Q: The target is a Crp/Fnr family transcriptional regulator from Gammaproteobacteria, possibly just one domain: MGTEQDFESLRRSSLSANLSDEQVQALAGIAYCRRLADQEILIQEGNIDNSLHVITEGAIAVTRDMGKGEYTTIHVLRTGDLAGEMGFISGQPHTATLRSLGRTLVCSFEREAFESLLIEHPWLVYRVMQNIVKVSQDILRRMNAQHVELTKYVCSSHALH

The starting design is an 80-residue minibinder: MELSLEELLDAVDRFNALMERSFEEIDDAEENGISSEEFVPAIAALWEIFRDMMELREELREEQEEEREELRELRERRER

Co-folded model of the target and the binder:
Amino acid sequence: MGTEQDFESLRRSSLSANLSDEQVQALAGIAYCRRLADQEILIQEGNIDNSLHVITEGAIAVTRDMGKGEYTTIHVLRTGDLAGEMGFISGQPHTATLRSLGRTLVCSFEREAFESLLIEHPWLVYRVMQNIVKVSQDILRRMNAQHVELTKYVCSSHALH
Amino acid sequence: MELSLEELLDAVDRFNALMERSFEEIDDAEENGISSEEFVPAIAALWEIFRDMMELREELREEQEEEREELRELRERRER
Repeated sequence: MGTEQDFESLRRSSLSANLSDEQVQALAGIAYCRRLADQEILIQEGNIDNSLHVITEGAIAVTRDMGKGEYTTIHVLRTGDLAGEMGFISGQPHTATLRSLGRTLVCSFEREAFESLLIEHPWLVYRVMQNIVKVSQDILRRMNAQHVELTKYVCSSHALH
Repeated sequence: MELSLEELLDAVDRFNALMERSFEEIDDAEENGISSEEFVPAIAALWEIFRDMMELREELREEQEEEREELRELRERRER
């Protein structure tokens, strides 16, 4: 059980969109909230972690291991953002390491605990599924836009012949 | 049998459309007073479809990253 501040941060997160306060309370009831020190690893690349994480304070860098203890930051997740949704839904190993940037608070939801809500709170499960789909669609749209821009760059330099 | 990047994009788009249509149908049914007990099997079925979509989306991400790296290398060679 998190603090009152953790509840409010969860309520405002993308995971809780369109949930009633009663539904957010039920979701909070299965949350495990914790603090991460600066640079602490939330998710290690290659590991299976079937938890969904909501950043309630601070930031998480999504990083790729470059070898020899070096890594590069691909992008940054902020307060209210979700982390680990692919492992939560599919169970596949994570493809990036997630590291805190400064002191960071996260609330985590294990898949089995979330799925247990289906009997008592089916509309909660349904609404959370809608919210995760929306976040996933937004990520996909950004990835496609970035891909198109890089392709246009290569093609436009060809057109200067 | 692996899908090409274009086939993956199409498959993910079709699953997204299926999920959105299913959400509209369930939202409409809820507004018309269908009980949550009647929806448990439908919500469970959507959850399984959603898992399939997320696996396709991960495959798409991997293919786009591989192609993005190839394009980056091509750009660097042209700029030399």

How does it sit?

A: Its two helices lie against a mostly helical surface. Binder Phe23, Ile26 and Ile43 gather around target Tyr126, Trp47 and Phe50 meet a hydrophobic patch around target Met129, and the second helix continues past target Tyr153. Every structure and outcome here is computed; none of these binders has been made or measured.

Q: What does Asn16Ser/Arg51Ile/Glu58Thr do to the binder?

A: Asn16 grazes target Gln137 and Leu140, Glu58 rests on target Met86, and Arg51 hydrogen-bonds to target Ile89's backbone near Arg111. The modelled interface improves, making this the running best. Ile51 packs against target Ile89 and Arg111, Thr58 keeps Met86, and binder Arg61 gains a salt bridge to target Glu85. Relieving repulsion between arginines may contribute, though no swap is isolated.

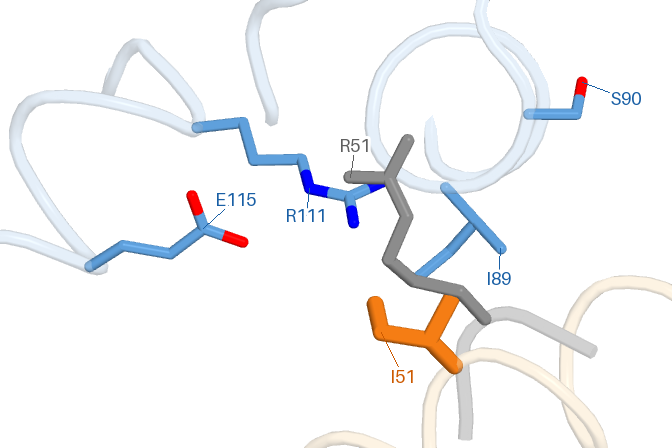
Arg51Ile near target Ile89 and Arg111, with the old side chain gray, the new one orange and target residues blue. Only one of the repeated predictions is pictured each time, with dashes for its possible hydrogen bonds; only those that persist from model to model count as bonds in the text.

Q: And Phe50Leu/Glu55Lys/Glu79Pro?

A: Phe50 sits against target Ile89, Met129, Ile132 and Val133; Glu55 skims Ile89 and Ser90, and Glu79 has no steady partner. This variant is predicted to bind worse. Leu50 reaches the same residues, but Lys55 and Pro79 hold nothing and the binder shifts. Leucine may fill the patch less well, and proline can disrupt a helix.

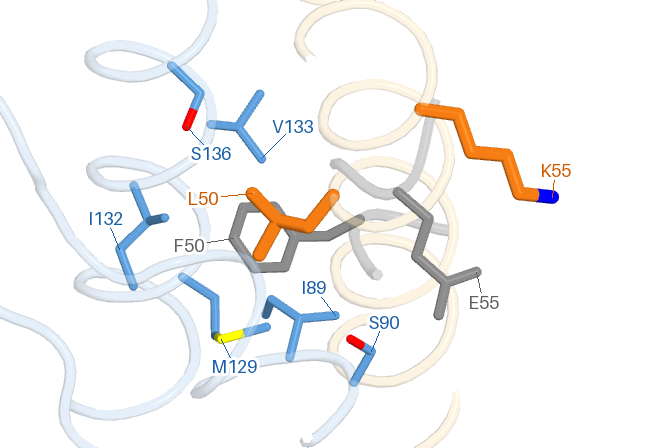
Phe50Leu/Glu55Lys with target Ile89, Ser90, Met129 and Val133.

Q: What about Ala44Gly?

A: Ala44 only brushes target Leu118. Predicted binding is essentially unchanged, so alanine stays. Glycine brushes the same residue, suggesting the methyl group adds little.

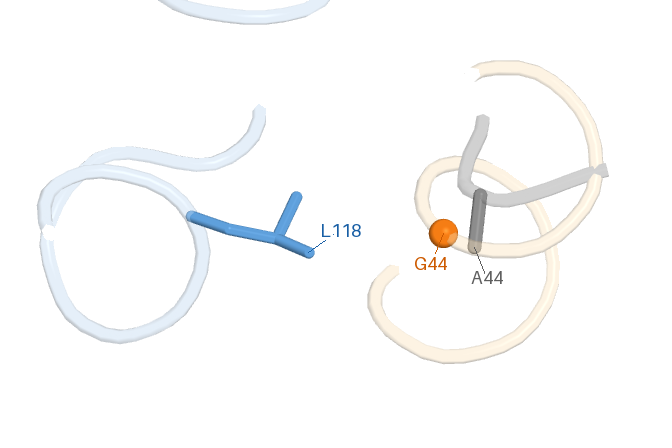
Ala44Gly beside target Leu118.

Q: How does Leu9Lys/Asp27Glu/Phe50Val/Glu55His fare?

A: Asp27 hydrogen-bonds to target Tyr126, Phe50 occupies the hydrophobic patch, Glu55 is marginal and Leu9 has no lasting contact. The modelled interface deteriorates sharply. No reliable pose emerges, so new contacts cannot be read. Valine may be too small at position 50, but the other swaps could share the blame.

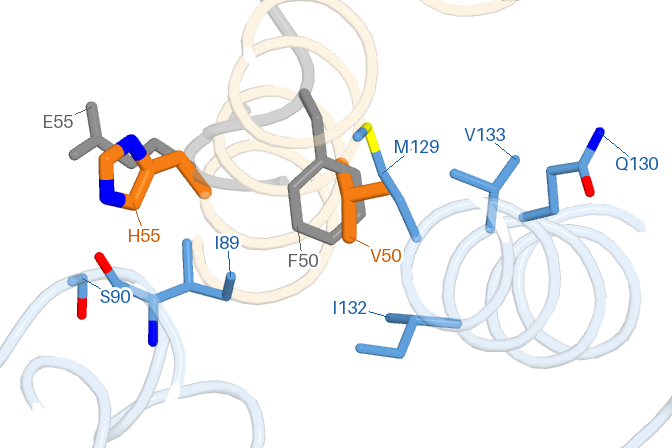
Phe50Val/Glu55His laid onto the earlier pose, near target Ile89, Met129 and Val133.

Q: What happens with Leu5Gln/Glu65Ala/Arg68Tyr/Leu74Arg?

A: Arg68 hydrogen-bonds to target Gln146, and Glu65 grazes target Arg64 and Thr95. Neither leucine has a steady partner. The combination is predicted to boost binding and becomes the running best. Tyr68 lies against target Ile74, Gln146 and Leu150, while binder Glu62 gains a salt bridge to target Arg64. The ring's broad packing is a plausible cause, since the other new side chains touch little or nothing.

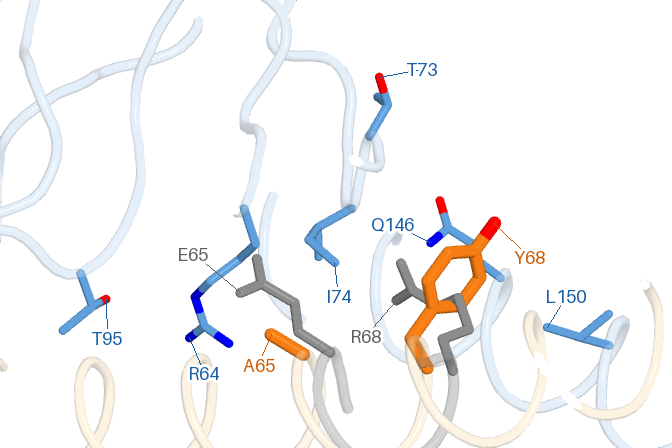
Arg68Tyr/Glu65Ala with target Arg64, Ile74, Gln146 and Leu150.

Q: And Val40Ile/Met54Gln/Glu69Trp?

A: Val40 contacts target Pro122, Met54 contacts target Ile89 and Ser136, and Glu69 pairs with target Arg64 while touching Ile74. These swaps are expected to hurt badly. The binder has no dependable placement. Putting a polar amide against target Ile89 and removing a salt bridge could both be costly.

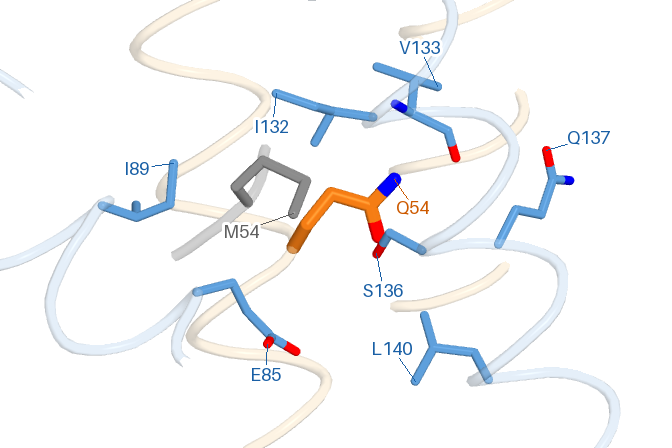
Met54Gln laid onto the earlier pose, near target Ile89 and Ser136.

Q: What does Gln64Ile do alone?

A: Binder Gln64 makes only glancing contact with target Leu140, Met143 and Asn144. The variant is predicted to bind better and takes over as the running best. Ile64 packs against target Met143 and His147, so a nonpolar side chain probably suits this stretch better than a loosely engaged amide.

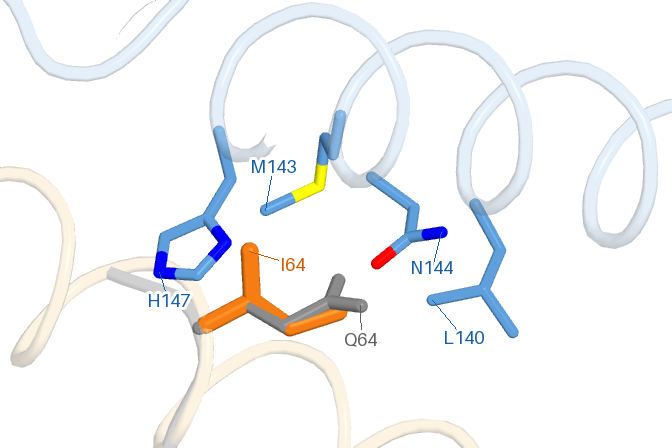
Gln64Ile beside target Met143 and His147.

Q: And Phe50Ile alone?

A: Phe50 still lies among target Ile89, Met129, Ile132 and Val133. The swap is predicted to diminish binding. Isoleucine keeps those neighbours, but the pose moves and binder Phe23 loses target Met129 and Val133. Hydrophobicity alone seems insufficient; the ring's size and shape may set how the binder sits.

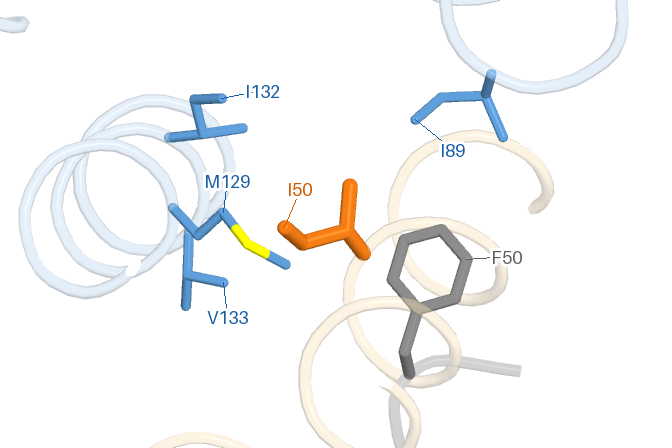
Phe50Ile near target Ile89, Met129, Ile132 and Val133, with the old binder laid onto the new pose.

Q: What about Ile26Ala/Met53Ile/Thr58Val/Glu79Lys?

A: Ile26 touches target Trp123 and Tyr126, Met53 touches Val133, Thr58 touches Met86, and Glu79 now hydrogen-bonds to Tyr153. Predicted binding is far worse. Ala26 keeps its partners with less surface and Val58 adds target Glu85, but Ile53 and Lys79 lose their contacts. Several losses probably add up.

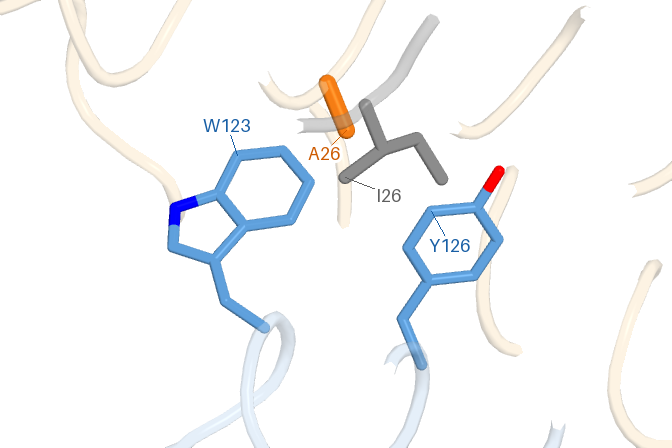
Ile26Ala beside target Trp123 and Tyr126, with the old binder laid onto the new pose.

Q: How does Phe39Tyr/Val40Trp/Arg61Tyr/Ile64Val turn out?

A: Phe39 meets target Trp123 and Val40 meets Pro122. Arg61 pairs with target Glu85 and, like Ile64, touches Met143. The modelled interface deteriorates. The tyrosines gather new contacts, Trp40 reaches target Leu118 and Val64 finds Ile74, His147 and Leu150. However, the salt bridge disappears and the shifted binder's Phe23 leaves target Tyr126 and Met129, which may outweigh those gains.

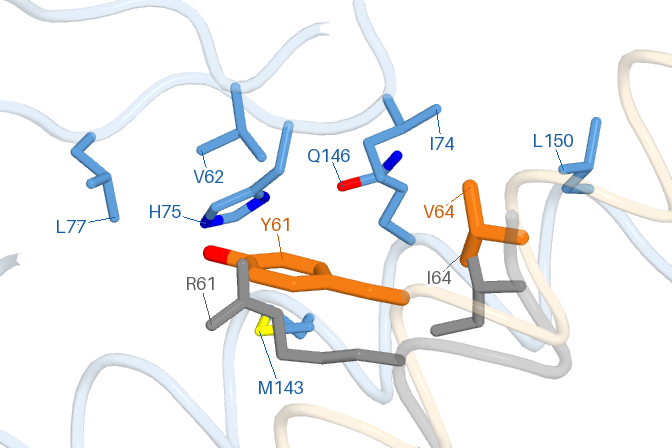
Arg61Tyr/Ile64Val near target Ile74, His75 and Met143, with the old binder laid onto the new pose.

Q: And Ile51Phe/Met54Leu/Thr58Gln?

A: Ile51 rests on target Ile89 and Arg111, Met54 on Ile89 and Ser136, and Thr58 on Met86. Together they are predicted to diminish binding greatly. Phe51 loses target Arg111, Leu54 trades Ser136 for Glu85 and Met86, and Gln58 hydrogen-bonds to Thr95. Binder Phe23 is dislodged again, suggesting that reshaping this cluster moves the whole binder.

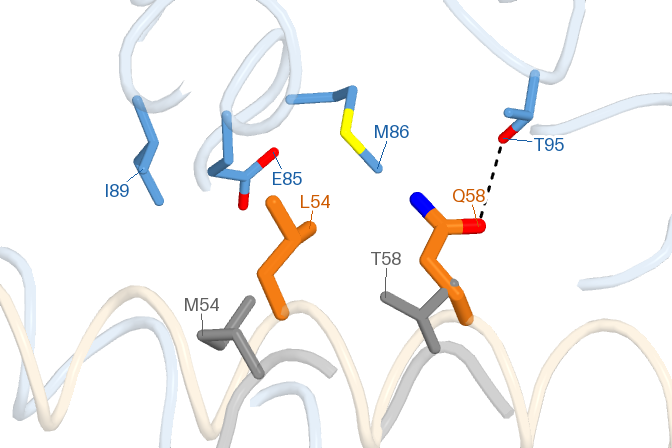
Met54Leu/Thr58Gln near target Glu85, Met86, Ile89 and Thr95, with the old binder laid onto the new pose.

Q: What comes of Trp47Tyr/Glu69Trp/Leu71Ser/Arg75Ile?

A: Trp47 packs against target Phe88, Phe114, Glu115 and Met129, hydrogen-bonding to Glu115. Glu69 pairs with target Arg64, Leu71 covers Leu150, Thr151 and Val154, and Arg75 leans on Tyr153. This variant is predicted to bind much worse. In a shifted pose, Tyr47 reaches only target Ile89, Trp69 finds Met66, and Ser71 and Ile75 hold nothing. Anchors seem to be lost at both ends of the helix.

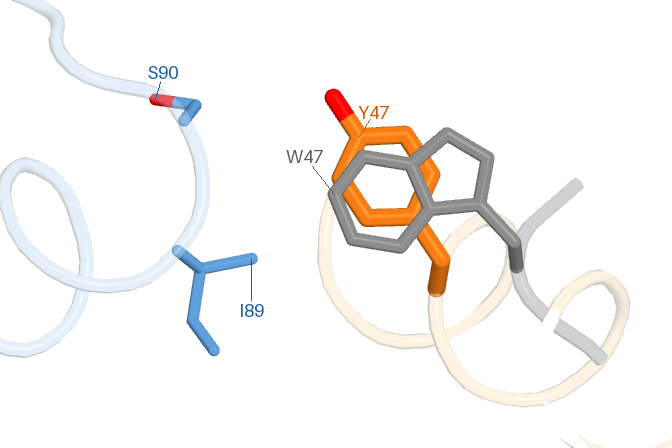
Trp47Tyr near target Ile89 and Ser90, with the old binder laid onto the new pose.

Q: And Arg57Glu/Arg61Glu/Glu62Met?

A: Arg57 hydrogen-bonds to target Ser136 and the Val133 backbone. Arg61 and Glu62 form salt bridges with target Glu85 and Arg64, respectively. The swaps are expected to hurt. The binder shifts and both bridges vanish, though Glu61 hydrogen-bonds to target His75. Glu57 sits near the similarly charged target Glu85, so poorer charge matching is a likely cause.

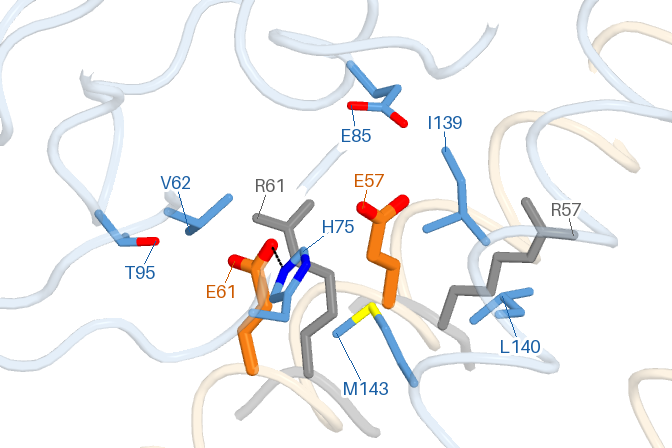
Arg57Glu/Arg61Glu near target His75, Glu85 and Met143, with the old binder laid onto the new pose.

Q: What about Arg80Gln?

A: Arg80, the binder's terminal residue, has no stable target contact. The modelled interface holds about level, and arginine is retained. Glutamine finds no partner either, consistent with a position outside the interface.

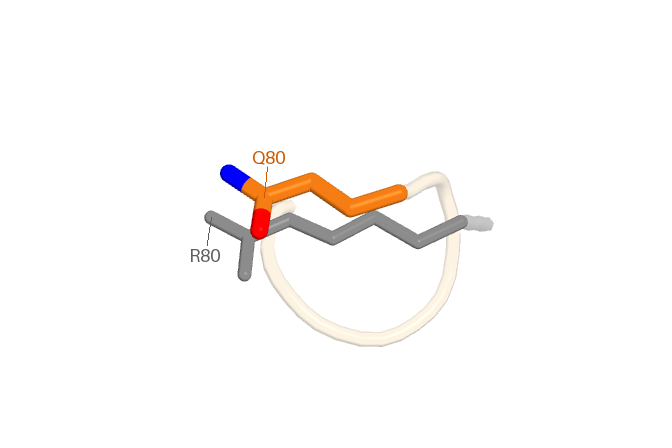
Arg80Gln, with no target residue close enough to draw.

Q: How does Phe50Leu/Glu62Asp/Glu73Arg fare?

A: Phe50 fills its patch and Glu73 has no steady partner. Glu62, besides its salt bridge, touches target Met86 and hydrogen-bonds to Thr95. The variant is predicted to bind worse. The pose shifts, Leu50 keeps only target Ile132 and Val133, and Asp62 retains just the bridge. Both side chains may be too small.

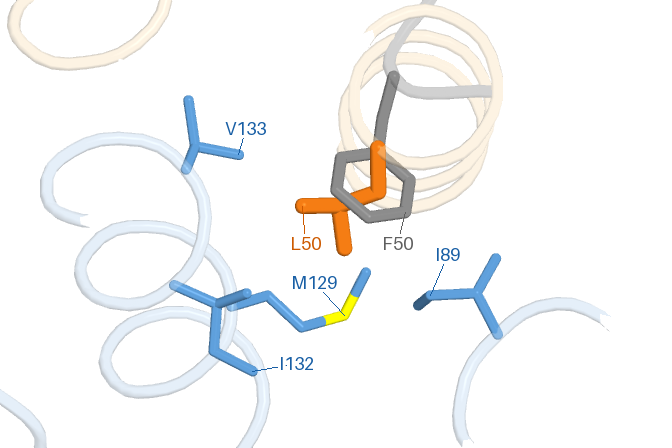
Phe50Leu near target Ile89, Met129, Ile132 and Val133, with the old binder laid onto the new pose.

Q: And Glu62Phe?

A: Binder Glu62 engages target Arg64, Met86 and Thr95. Replacing it is expected to hurt. Phenylalanine still packs against target Met86 and Thr95 but forms neither the salt bridge nor the hydrogen bond, so those polar links probably matter.

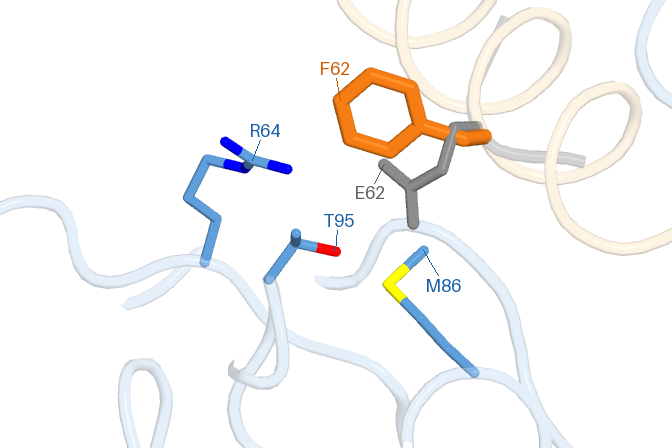
Glu62Phe beside target Arg64, Met86 and Thr95.

Q: Which design comes out best overall?

A: The one carrying Leu5Gln/Asn16Ser/Arg51Ile/Glu58Thr/Gln64Ile/Glu65Ala/Arg68Tyr/Leu74Arg. It has a confidently modelled interface and is predicted to bind far better than the start.

Its sequence is: MELSQEELLDAVDRFSALMERSFEEIDDAEENGISSEEFVPAIAALWEIFIDMMELRTELREEIAEEYEELRERRERRER

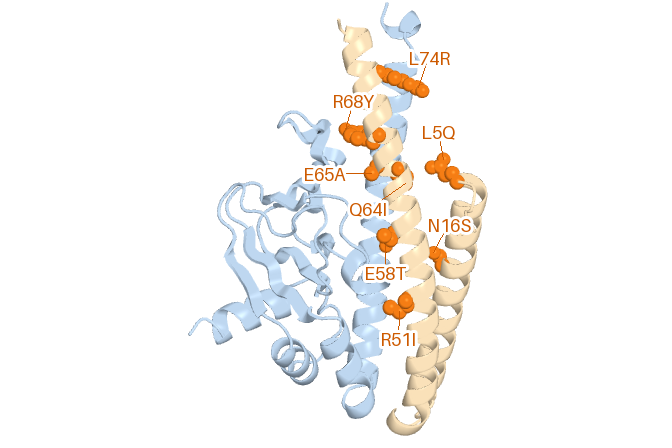
The final complex, with the target pale blue, the binder pale orange and side chains that differ from the start as orange spheres.

Q: What does this target want from a binder?

A: The predictions favor an aromatic core: binder Phe23 against target Tyr126, with Trp47 and Phe50 around target Met129. Along the second helix, they favor nonpolar packing from Ile51, Met54, Ile64 and Leu71, plus Tyr68's ring. They also favor binder Arg57 hydrogen-bonding to target Ser136, Arg61 facing target Glu85, and Glu62 and Glu69 facing target Arg64. Single swaps support Phe50, Glu62 and Ile64 most directly; the rest draws on contacts and combined swaps.

The predictions argue against shrinking the core rings, removing or reversing matched charges, and gaining local contacts at the price of pulling binder Phe23 off target Tyr126 and Met129.